# Reading an antibody interface with a DUF2442 domain, mutation by mutation

The target, a DUF2442 domain-containing protein from the Terrabacteria group: MERHQLFRVTKFKVVDDYTLRIRFDDGSEQTIDFLPVLYGPVFGPLRDKKLFAQVQLIAYAGCLEWPNGADFDPETLRNWPLYKDAIIANRQMFLEPVI

The starting antibody Fv: VH: EVKLVESGGGLVKLGGSLKLSCAASGFTFSRRVMSWVRQTPEKRLELVAAINSDGSYTYYPDTVKGLFTISRDNAKNTLYLQMSRLKSEDTALYYCTRVEVSLGTKRGMAYWGQGTSVTVSS VL: DIVLTQSTSSLSASLGDRVTITCRASQDINKYLSWYQQRPDGTVKLLIYYASRLESGVPSRFSGSGSGTDYSLTITNLEQEDIATYFCQQMDWNLRATFGGGTKLEIK

Modelled complex:
């Protein structure tokens, strides 16, 4: 069972400092505030608003990627409510965010 | 095609030093998390170092902290492992890996080289 | 450090069989567990991530399950090419990773 690439991001819009509105190939939409999950040595640097705003849609892969190589798989984004609380709870065990 | 080619292994005396290299191609090296994983003669796999895309963060397990240094040259698409004060338990096959980190689901090494052998002798 | 224990170090089975390989974590790892295949020639391939998600290009006869501290890899319809050693692995957000001790699978 492959869950990676089951969904594709088709477009997005920055709607606030760390918030994206994201459309998927099944016609659904998610509006996600990313700030609560921006921690650790890969995702923590995205707390810099200028870096966060440089997110790009990688059209052939259907995913979102930031200049430092951070990404989110489309299934996690599409089903954000299923994952959000677990991701935030895991944050409690991490070192200080990288600034 | 993602390709990782390790070099610099060999026979080294106890207490000696060795620098491993990994030439990377087929992807944007400067955007990827990289690591070194070793396999001991007993066939155990151990992460020995990891480095984020710009080199600002590194991780070492306690077994090699202060002895091994991971570094990268993003202009040359090359990952390095500097090893010092080598011990017999550092004898292993050293793999260069590209680490996949996707927030929420994926954390692992999807791409591995063929490894370079390090033998520490008395 | 999080210790991963694969209680079975060696496993023998016949072609066409179903086998299950287990991995126990010393603490809850929230499904952030991956499975790797190392073939006899030393090549290493990611099979499963997030406990149950199949990596692209991996045959569907491989499956993973588990949560909390207890995880498993199941291989159905064993084929000759499945002769390998299977490792579980966990990795956290700070790039810290540990591997299980491996389970060597032999046919016959």
């Amino acid at each position: 069972m492959e869950r990676h690439q089951l969904f594709r991001v088709t477009k997005f819009k920055v709607v606030d400092d760390y918030t994206l509105r994201i459309r998927f190939d099944d016609g659904s939409e998610q509006t996600i505030d990313f700030l609560p999950v921006l921690y650790g040595p890969v995702f923590g640097p995205l707390r810099d608003k200028k870096l966060f705003a440089q997110v790009q849609l990688i059209a052939y892969a259907g995913c979102l990627e930031w200049p430092n190589g951070a990404d989110f798989d489309p299934e996690t984004l599409r089903n954000w409510p299923l994952y959000k609380d677990a991701i935030i709870a895991n944050r409690q065990m991490f070192l200080e965010p990288v600034i | 095609e993602v390709k990782l080619v390790e070099s610099g292994g060999g026979l080294v005396k106890l207490g000696g030093s060795l620098k491993l290299s990994c030439a990377a191609s087929g992807f944007t090296f400067s955007r990827r998390v990289m690591s070194w994983v070793r396999q001991t003669p007993e066939k155990r796999l151990e992460l020995v170092a990891a480095i984020n895309s710009d080199g600002s963060y590194t991780y070492y397990p306690d077994t090699v902290k202060g002895l091994f240094t991971i570094s990268r040259d993003n202009a040359k698409n090359t990952l390095y492992l500097q090893m010092s004060r080598l011990k017999s338990e550092d004898t292993a096959l050293y793999y260069c890996t590209r680490v996949e980190v996707s927030l929420g689901t994926k954390r692992g090494m999807a791409y591995w080289g063929q490894g370079t052998s390090v033998t520490v002798s008395s | 450090d999080i210790v991963l224990t694969q209680s079975t170090s060696s496993l023998s089975a016949s072609l066409g069989d179903r086998v299950t390989i287990t991995c126990r974590a010393s603490q809850d790892i929230n499904k952030y567990l991956s499975w790797y295949q190392q073939r006899p020639d030393g090549t290493v391939k990611l099979l499963i991530y997030y406990a149950s998600r199949l990596e692209s290009g991996v045959p569907s006869r491989f499956s993973g399950s588990g949560s909390g501290t207890d995880y498993s890899l199941t291989i159905t319809n064993l084929e000759q090419e499945d002769i390998a050693t299977y490792f579980c692995q966990q990795m956290d957000w700070n790039l810290r990773a540990t591997f299980g001790g491996g389970t060597k699978l032999e046919i016959k």

Every structure and outcome here is computed; none comes from an experiment. Residues are numbered sequentially along each chain, without an antibody numbering scheme. Binder residues carry VH or VL, and all others belong to the target.

In the starting model, CDR-H3 places VH L103 against a hydrophobic patch formed by target V37, F43, F72 and I87. CDR-H2 meets the loop around P41, and the light chain rests on helical residues Y83, I87 and N90. Acidic E65, D71, D73 and E75 offer polar partners. Each trial mutates the best design so far, called the reference.

## Trial 1

Should we worry that VL N30V and VL R53P might wreck binding?

Result: There is cause for concern, as binding is predicted to worsen. In CDR-L2, VL R53 forms salt bridges with target D73 and E75 and hydrogen-bonds to Y83, which proline cannot do. VL N30 only grazes N90, so the arginine is the likelier loss, though the variant has no reliable pose to check.

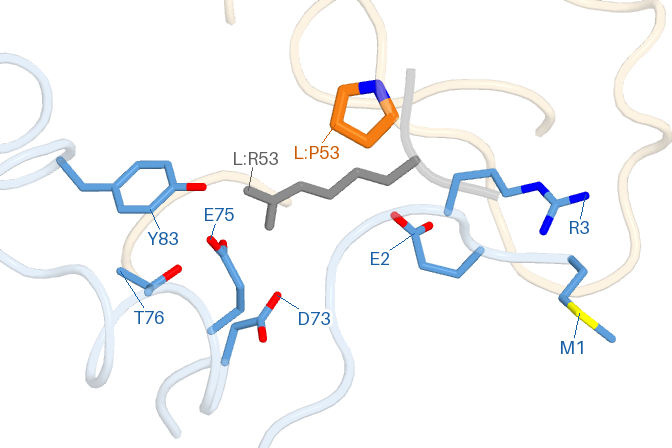
VL R53P near target D73, E75 and Y83, with the old side chain gray, the new one orange and target residues blue. These views use one predicted model apiece and draw its polar contacts as dashes; the discussion ignores those that don't recur across predictions.

## Trial 2

What outcome should we expect from VL Y32Q and VL R53W?

Result: Binding is likely impaired relative to the reference. VL Y32, in CDR-L1, packs against target N90, and glutamine lacks its broad ring. Tryptophan at VL 53 offers bulk but no charge for the acidic pair. The variant's placement is uncertain, so both explanations are inferences.

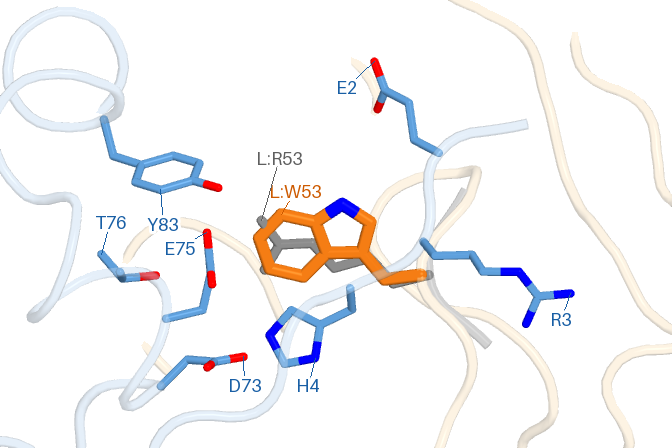
VL R53W beside target D73, E75 and Y83.

## Trial 3

Is the combination of VH Y57L, VH V101I and VL Y50Q affinity-enhancing, affinity-reducing or neutral?

Result: Affinity-reducing, by prediction. In the reference, VH Y57 lies against target P41, VH V101 against F43, and VL Y50 against Y83. Removing both aromatic rings plausibly costs flat packing surface, but no dependable complex emerges to show it.

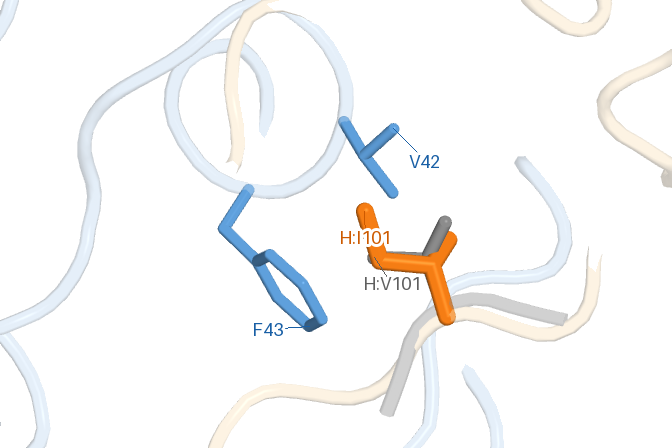
VH V101I near target V42 and F43, with the variant laid onto the earlier design's pose.

## Trial 4

Is binding impaired by VH V101G, VH L103I and VL W93L?

Result: Yes, it is predicted to be impaired. All three original residues touch target F43, and VH L103 and VL W93 also meet I87. Glycine removes a side chain, isoleucine moves a branch, and leucine shrinks a large ring. Together they may leave the patch poorly covered, though the new arrangement is unresolved.

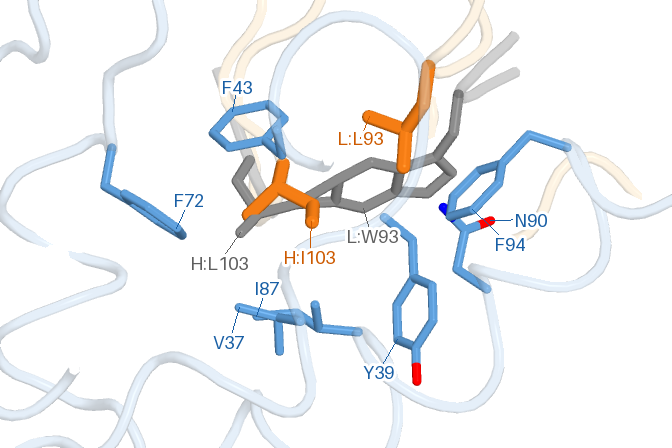
VH L103I and VL W93L among target V37, F43, F72 and I87.

## Trial 5

Do VH R31D and VL L54V leave the antibody binding better or worse?

Result: Worse, according to the computation. VH R31, in CDR-H1, pairs with target E65 and packs against G69, while VL L54 merely brushes E2. Aspartate would put a negative charge beside a glutamate, making repulsion a reasonable guess in the absence of a trustworthy pose.

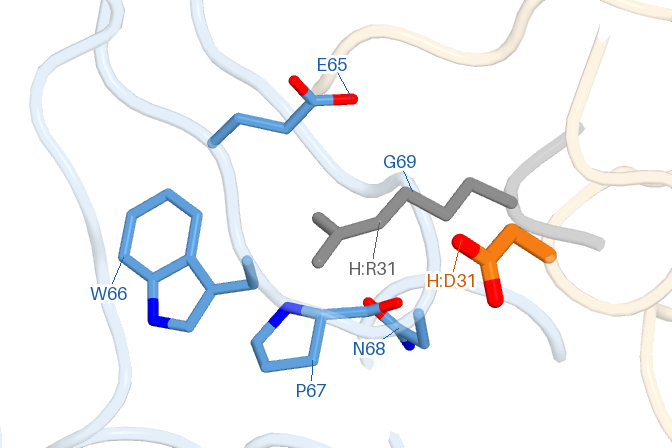
VH R31D beside target E65, P67 and G69.

## Trial 6

Are VH N52I and VL L54G a threat to binding?

Result: No, they should enhance it greatly, and this variant becomes the reference. In CDR-H2, VH N52 gives up a hydrogen bond to the backbone of target P41, and isoleucine lightly touches P41 and V42. VL 54 trades faint contact with E2 for faint contact with R3 and H4, while VL L95 leaves P41.

A nonpolar side chain may suit the proline and valine, but these small changes do not explain so large a gain, and neither mutation can claim it alone.

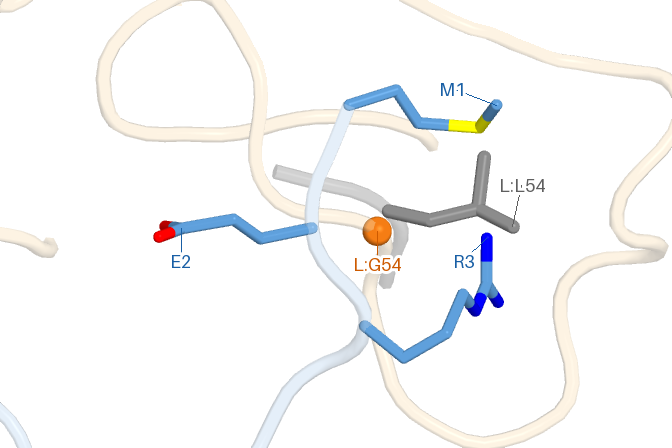
VL L54G near target M1, E2 and R3.

## Trial 7

How should VH S102L, VL Y32L and VL G54P compare with the reference?

Result: Binding is expected to be weaker. VH S102 hydrogen-bonds to target D71 and the D73 backbone, whereas leucine only leans against these acidic residues. VL L32 loses the tyrosine's contact with N90, and VH R107 loses its hydrogen bond there. New packing of VL P54 on H4 and VH V101 on V42 apparently cannot compensate.

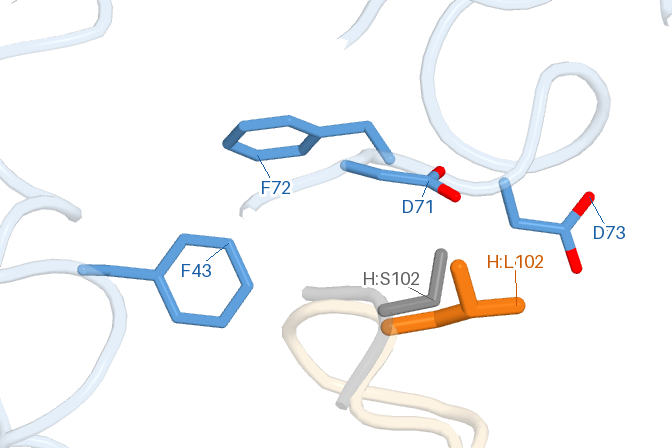
VH S102L beside target D71, F72 and D73.

## Trial 8

How would you classify the predicted effect of VH S53R with VH G104L?

Result: Strongly affinity-reducing in the model. VH S53 hydrogen-bonds to the backbone of target N68, and VH G104 skims T76 and I87. Both are small residues replaced by much larger ones. Crowding or a distorted CDR-H3 could be responsible, but the variant cannot be placed with confidence.

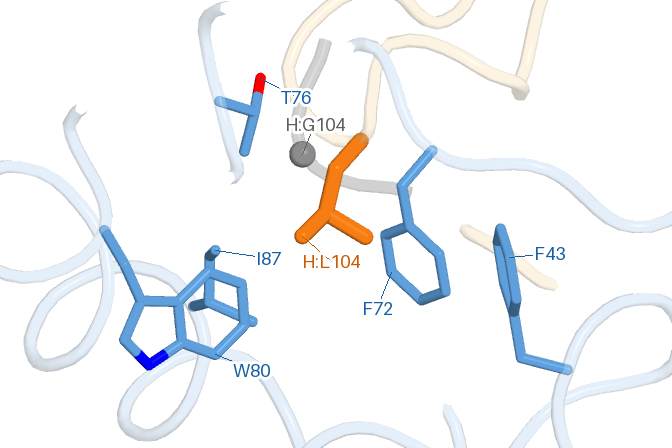
VH G104L near target F72, T76 and I87.

## Trial 9

Does binding suffer with VL M91L, VL W93Y and VL N94Y?

Result: Not at all; it is predicted to improve, and all three CDR-L3 mutations join the reference. In the outgoing reference, VL W93 and VL N94 both rest on target F94. Now VL Y93 meets Y39, and VL Y94 spreads across G40, P41, F94, E96 and P97. VL 91 has no steady contact before or after.

The broader aromatic coverage may outweigh two losses: VH V101's packing on F43 and VH L103's backbone hydrogen bond to D71.

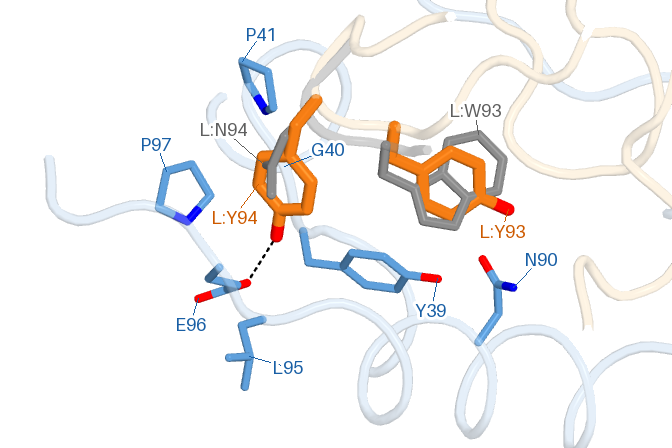
VL N94Y and VL W93Y near target Y39, G40, P41 and P97.

## Trial 10

Better or worse: where do VH I52L and VL Y93W leave binding?

Result: Far worse, the prediction says. In the reference, VH I52 packs against target P41 and VL Y93 against Y39. Leucine branches differently from isoleucine, and tryptophan may fit poorly beside the new VL Y94. With no settled pose, the size of the drop remains unexplained.

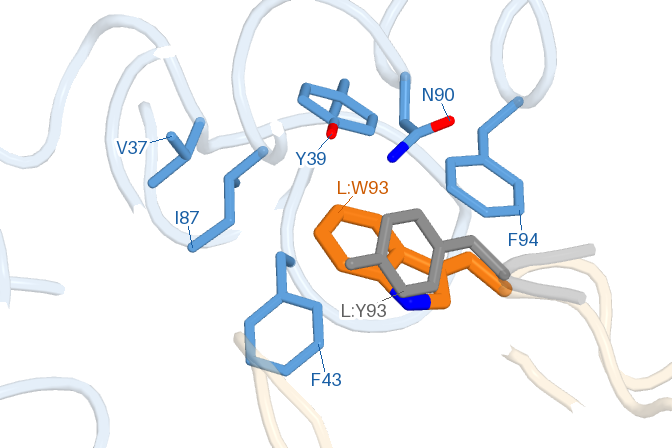
VL Y93W among target Y39, F43, I87 and F94.

## Trial 11

Should VH T105V and VL R53S make us nervous?

Result: Yes, binding is predicted to weaken. Valine resembles threonine in shape but lacks its hydroxyl, and VH 105 exchanges hydrogen bonds to target D73 for packing on Y83. VL S53 just brushes E2, surrendering the arginine's contacts with H4, E75 and Y83. VH S102 and VH L103 gain hydrogen bonds to the D71 backbone, seemingly too little in return.

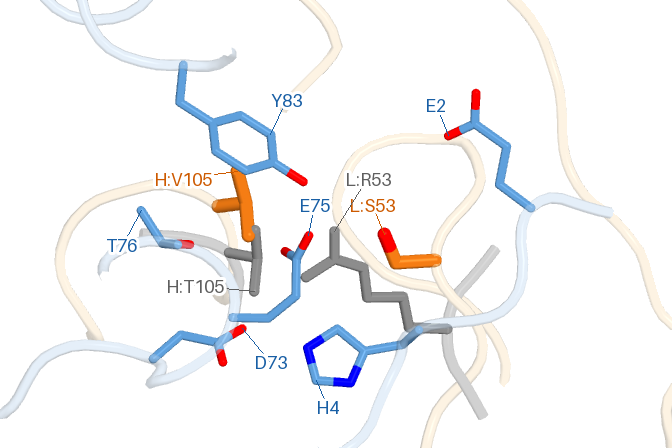
VL R53S and VH T105V near target D73, E75 and Y83.

## Trial 12

What is the expected effect of VH L103I, VH T105P and VH R107L?

Result: Binding is likely much impaired. VH I103 keeps the hydrophobic patch and adds target W80, while VL I29 and VL Y93 also gain packing. However, VH P105, with neither hydroxyl nor backbone NH, leaves D73 for T76, and VH L107 loses the hydrogen bond to N90. Extra packing seems a poor substitute for these polar links.

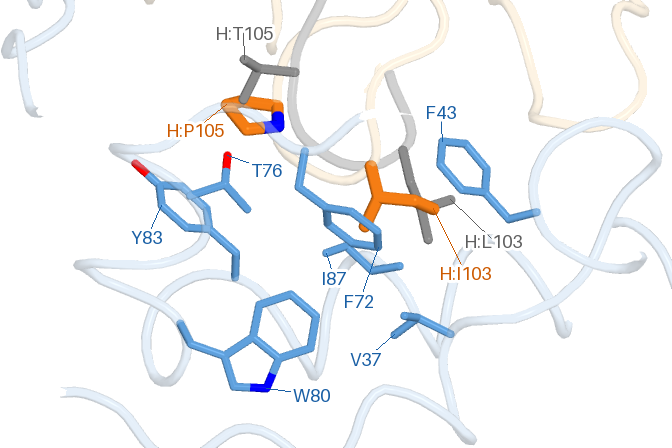
VH L103I and VH T105P among target F43, F72, T76 and W80.

## Trial 13

Would you call VH R31T, VH I52T and VL S52T enhancing, reducing or neutral for affinity?

Result: Reducing, as modelled. VH T31 loses the salt bridge to target E65 and the packing on P67 and G69. VH T52 still meets P41, with less nonpolar surface. VL T52 gains hydrogen bonds to E2, and CDR-H3 adds contacts with D71 and Y83, yet the lost charge pair plausibly matters more.

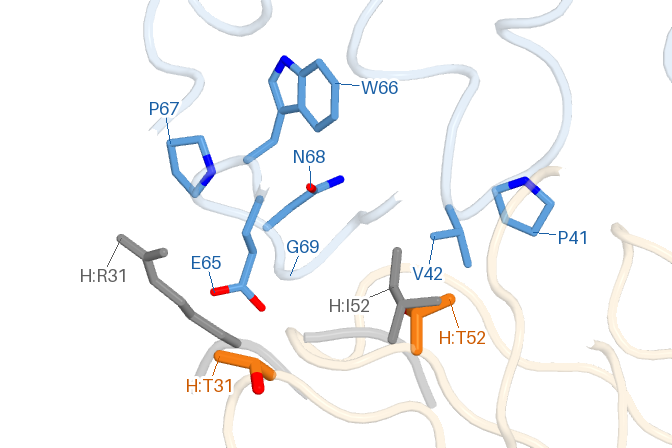
VH R31T and VH I52T near target E65, G69 and P41.

## Trial 14

Is binding harmed by restoring the starting residues through VH I52N, VL Y93W and VL Y94N?

Result: Yes, the model predicts harm. VH N52 regains its hydrogen bond to the target P41 backbone, and VL W93 covers V37, Y39, F43 and I87. But VL N94 touches only target L95, abandoning the tyrosine's broad footprint. This supports the three replaced residues as a group, without separating their contributions.

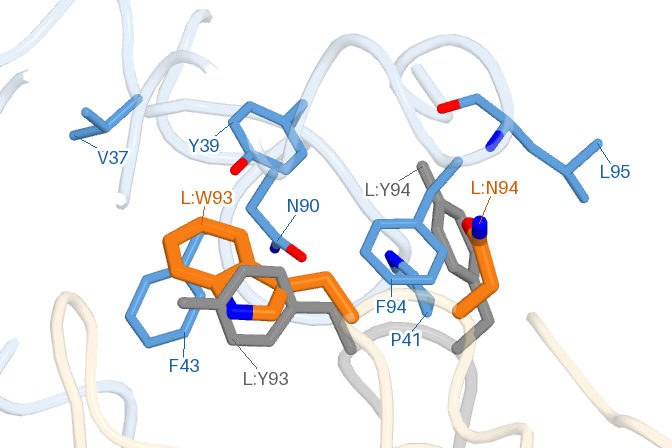
VL Y94N and VL Y93W near target Y39, P41, F43 and L95.

## Trial 15

Will the antibody bind better or worse with VH G104D, VL N30S and VL D92Y?

Result: Much worse, by prediction. VH G104 lies close to target D73 and T76, where aspartate would add both bulk and a like charge. VL N30 grazes N90 and M93, and VL D92 packs against F94. No convincing pose is found, but together with trial 8 this suggests that VH 104 has little room.

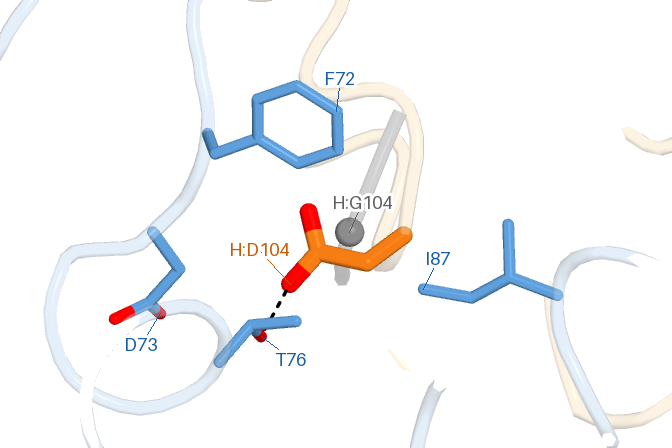
VH G104D beside target D73, T76 and I87.

## Trial 16

Could VH S102L, VH T105I and VL R53F spoil binding?

Result: Yes, a large decline is predicted. VH 102 and VH 105 both lose their hydrogen bonds to target D73, leaving leucine against that aspartate and isoleucine against Y83. VL F53 packs on E2 and cannot pair with E75. Although VL E55 gains a backbone hydrogen bond to R3, the acidic stretch appears badly served by nonpolar partners.

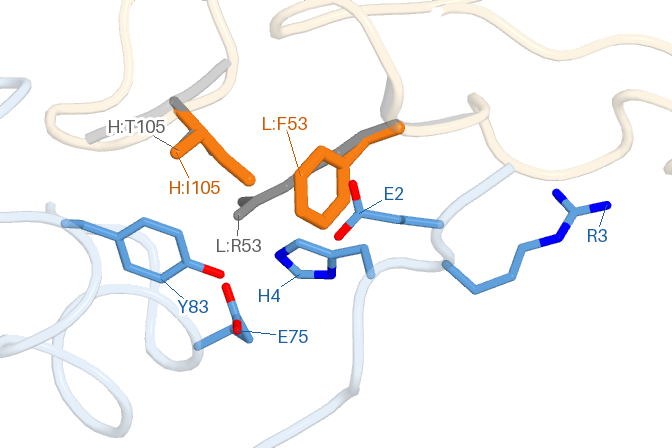
VL R53F and VH T105I near target E2, E75 and Y83, with the old binder laid onto the new pose.

## Trial 17

What should VH L103R, VH M109F and VH A110I do to binding?

Result: It is likely improved, and this variant becomes the reference. Like the leucine, VH R103 packs against target F43, F72 and I87. It also packs on Y39, hydrogen-bonds to that residue and the V37 and Y39 backbones, and pairs its own backbone with those of D71 and D73.

Arginine's long stem can cover a hydrophobic patch while its tip reaches polar atoms beyond. That may explain the gain, but VH F109 and VH I110, which make no steady target contact, could help indirectly.

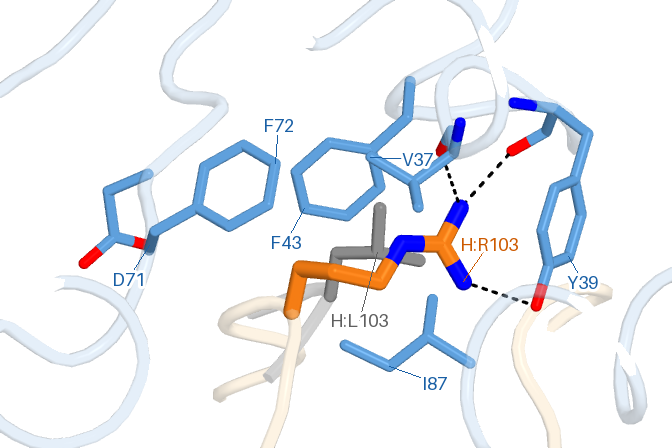
VH L103R among target V37, Y39, F43, F72 and I87.

## Trial 18

Do VH V101I, VL Y32H and VL Y94H raise affinity, lower it or leave it alone?

Result: They are predicted to lower it sharply. In the reference, VH V101 packs against target V42, VL Y32 brushes N90, and VL Y94 covers G40, P41 and F94. Histidine's smaller, more polar ring may cover less, and isoleucine may crowd V42. The pose is too uncertain to tell.

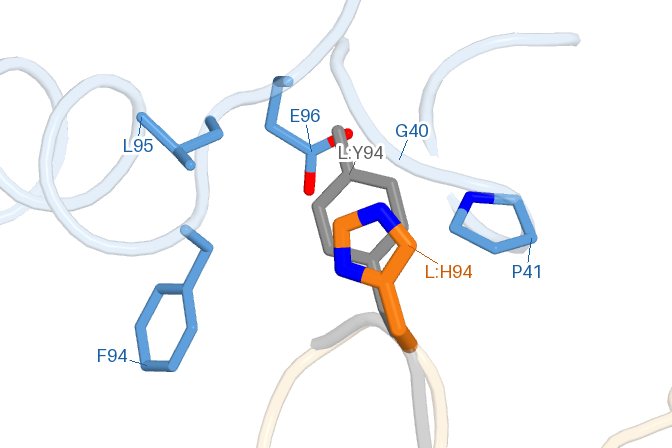
VL Y94H near target G40, P41 and F94.

## The best design and its lessons

The best design overall is that of trial 17: VH: EVKLVESGGGLVKLGGSLKLSCAASGFTFSRRVMSWVRQTPEKRLELVAAIISDGSYTYYPDTVKGLFTISRDNAKNTLYLQMSRLKSEDTALYYCTRVEVSRGTKRGFIYWGQGTSVTVSS VL: DIVLTQSTSSLSASLGDRVTITCRASQDINKYLSWYQQRPDGTVKLLIYYASRGESGVPSRFSGSGSGTDYSLTITNLEQEDIATYFCQQLDYYLRATFGGGTKLEIK

It carries VH N52I, L103R, M109F and A110I, with VL L54G, M91L, W93Y and N94Y. Its modelled interface is confident, and it is predicted to bind far better than the start.

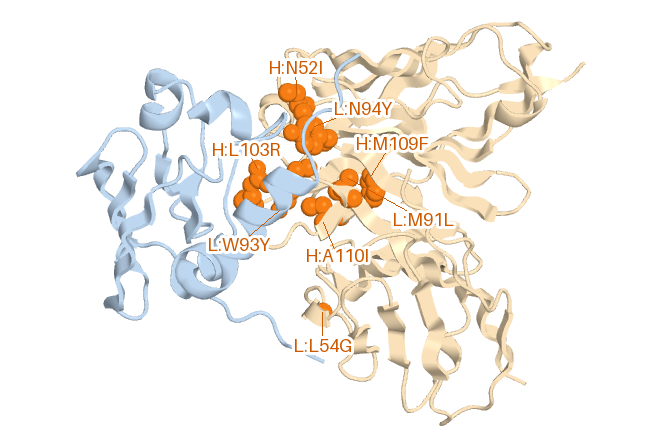
The whole final complex, with the target pale blue, the binder pale orange and side chains that differ from the start as orange spheres.

Every trial combines mutations, so preferences at single positions are inferences. At the center, the predictions favor arginine at VH 103, covering target F43, F72 and I87 while hydrogen-bonding around V37 and Y39. Around it they favor nonpolar and aromatic packing: VH I52 and VH Y57 on P41, VH V101 on V42, VL Y93 on F43, VL Y94 across G40, P41 and F94, and VL Y50 on Y83.

On the acidic surfaces, they favor arginines at VH 31 and VH 32 for E65 and at VL 53 for E75, with small hydroxyl side chains at VH 102 and VH 105 for D71 and D73. VH E100 still sits near D71, a like-charge pairing that no trial probes.

The predictions argue against replacing those polar partners with nonpolar residues, adding negative charge near E65 or D73, enlarging VH S53 or VH G104, and giving up the tyrosines at VL 32 and VL 94.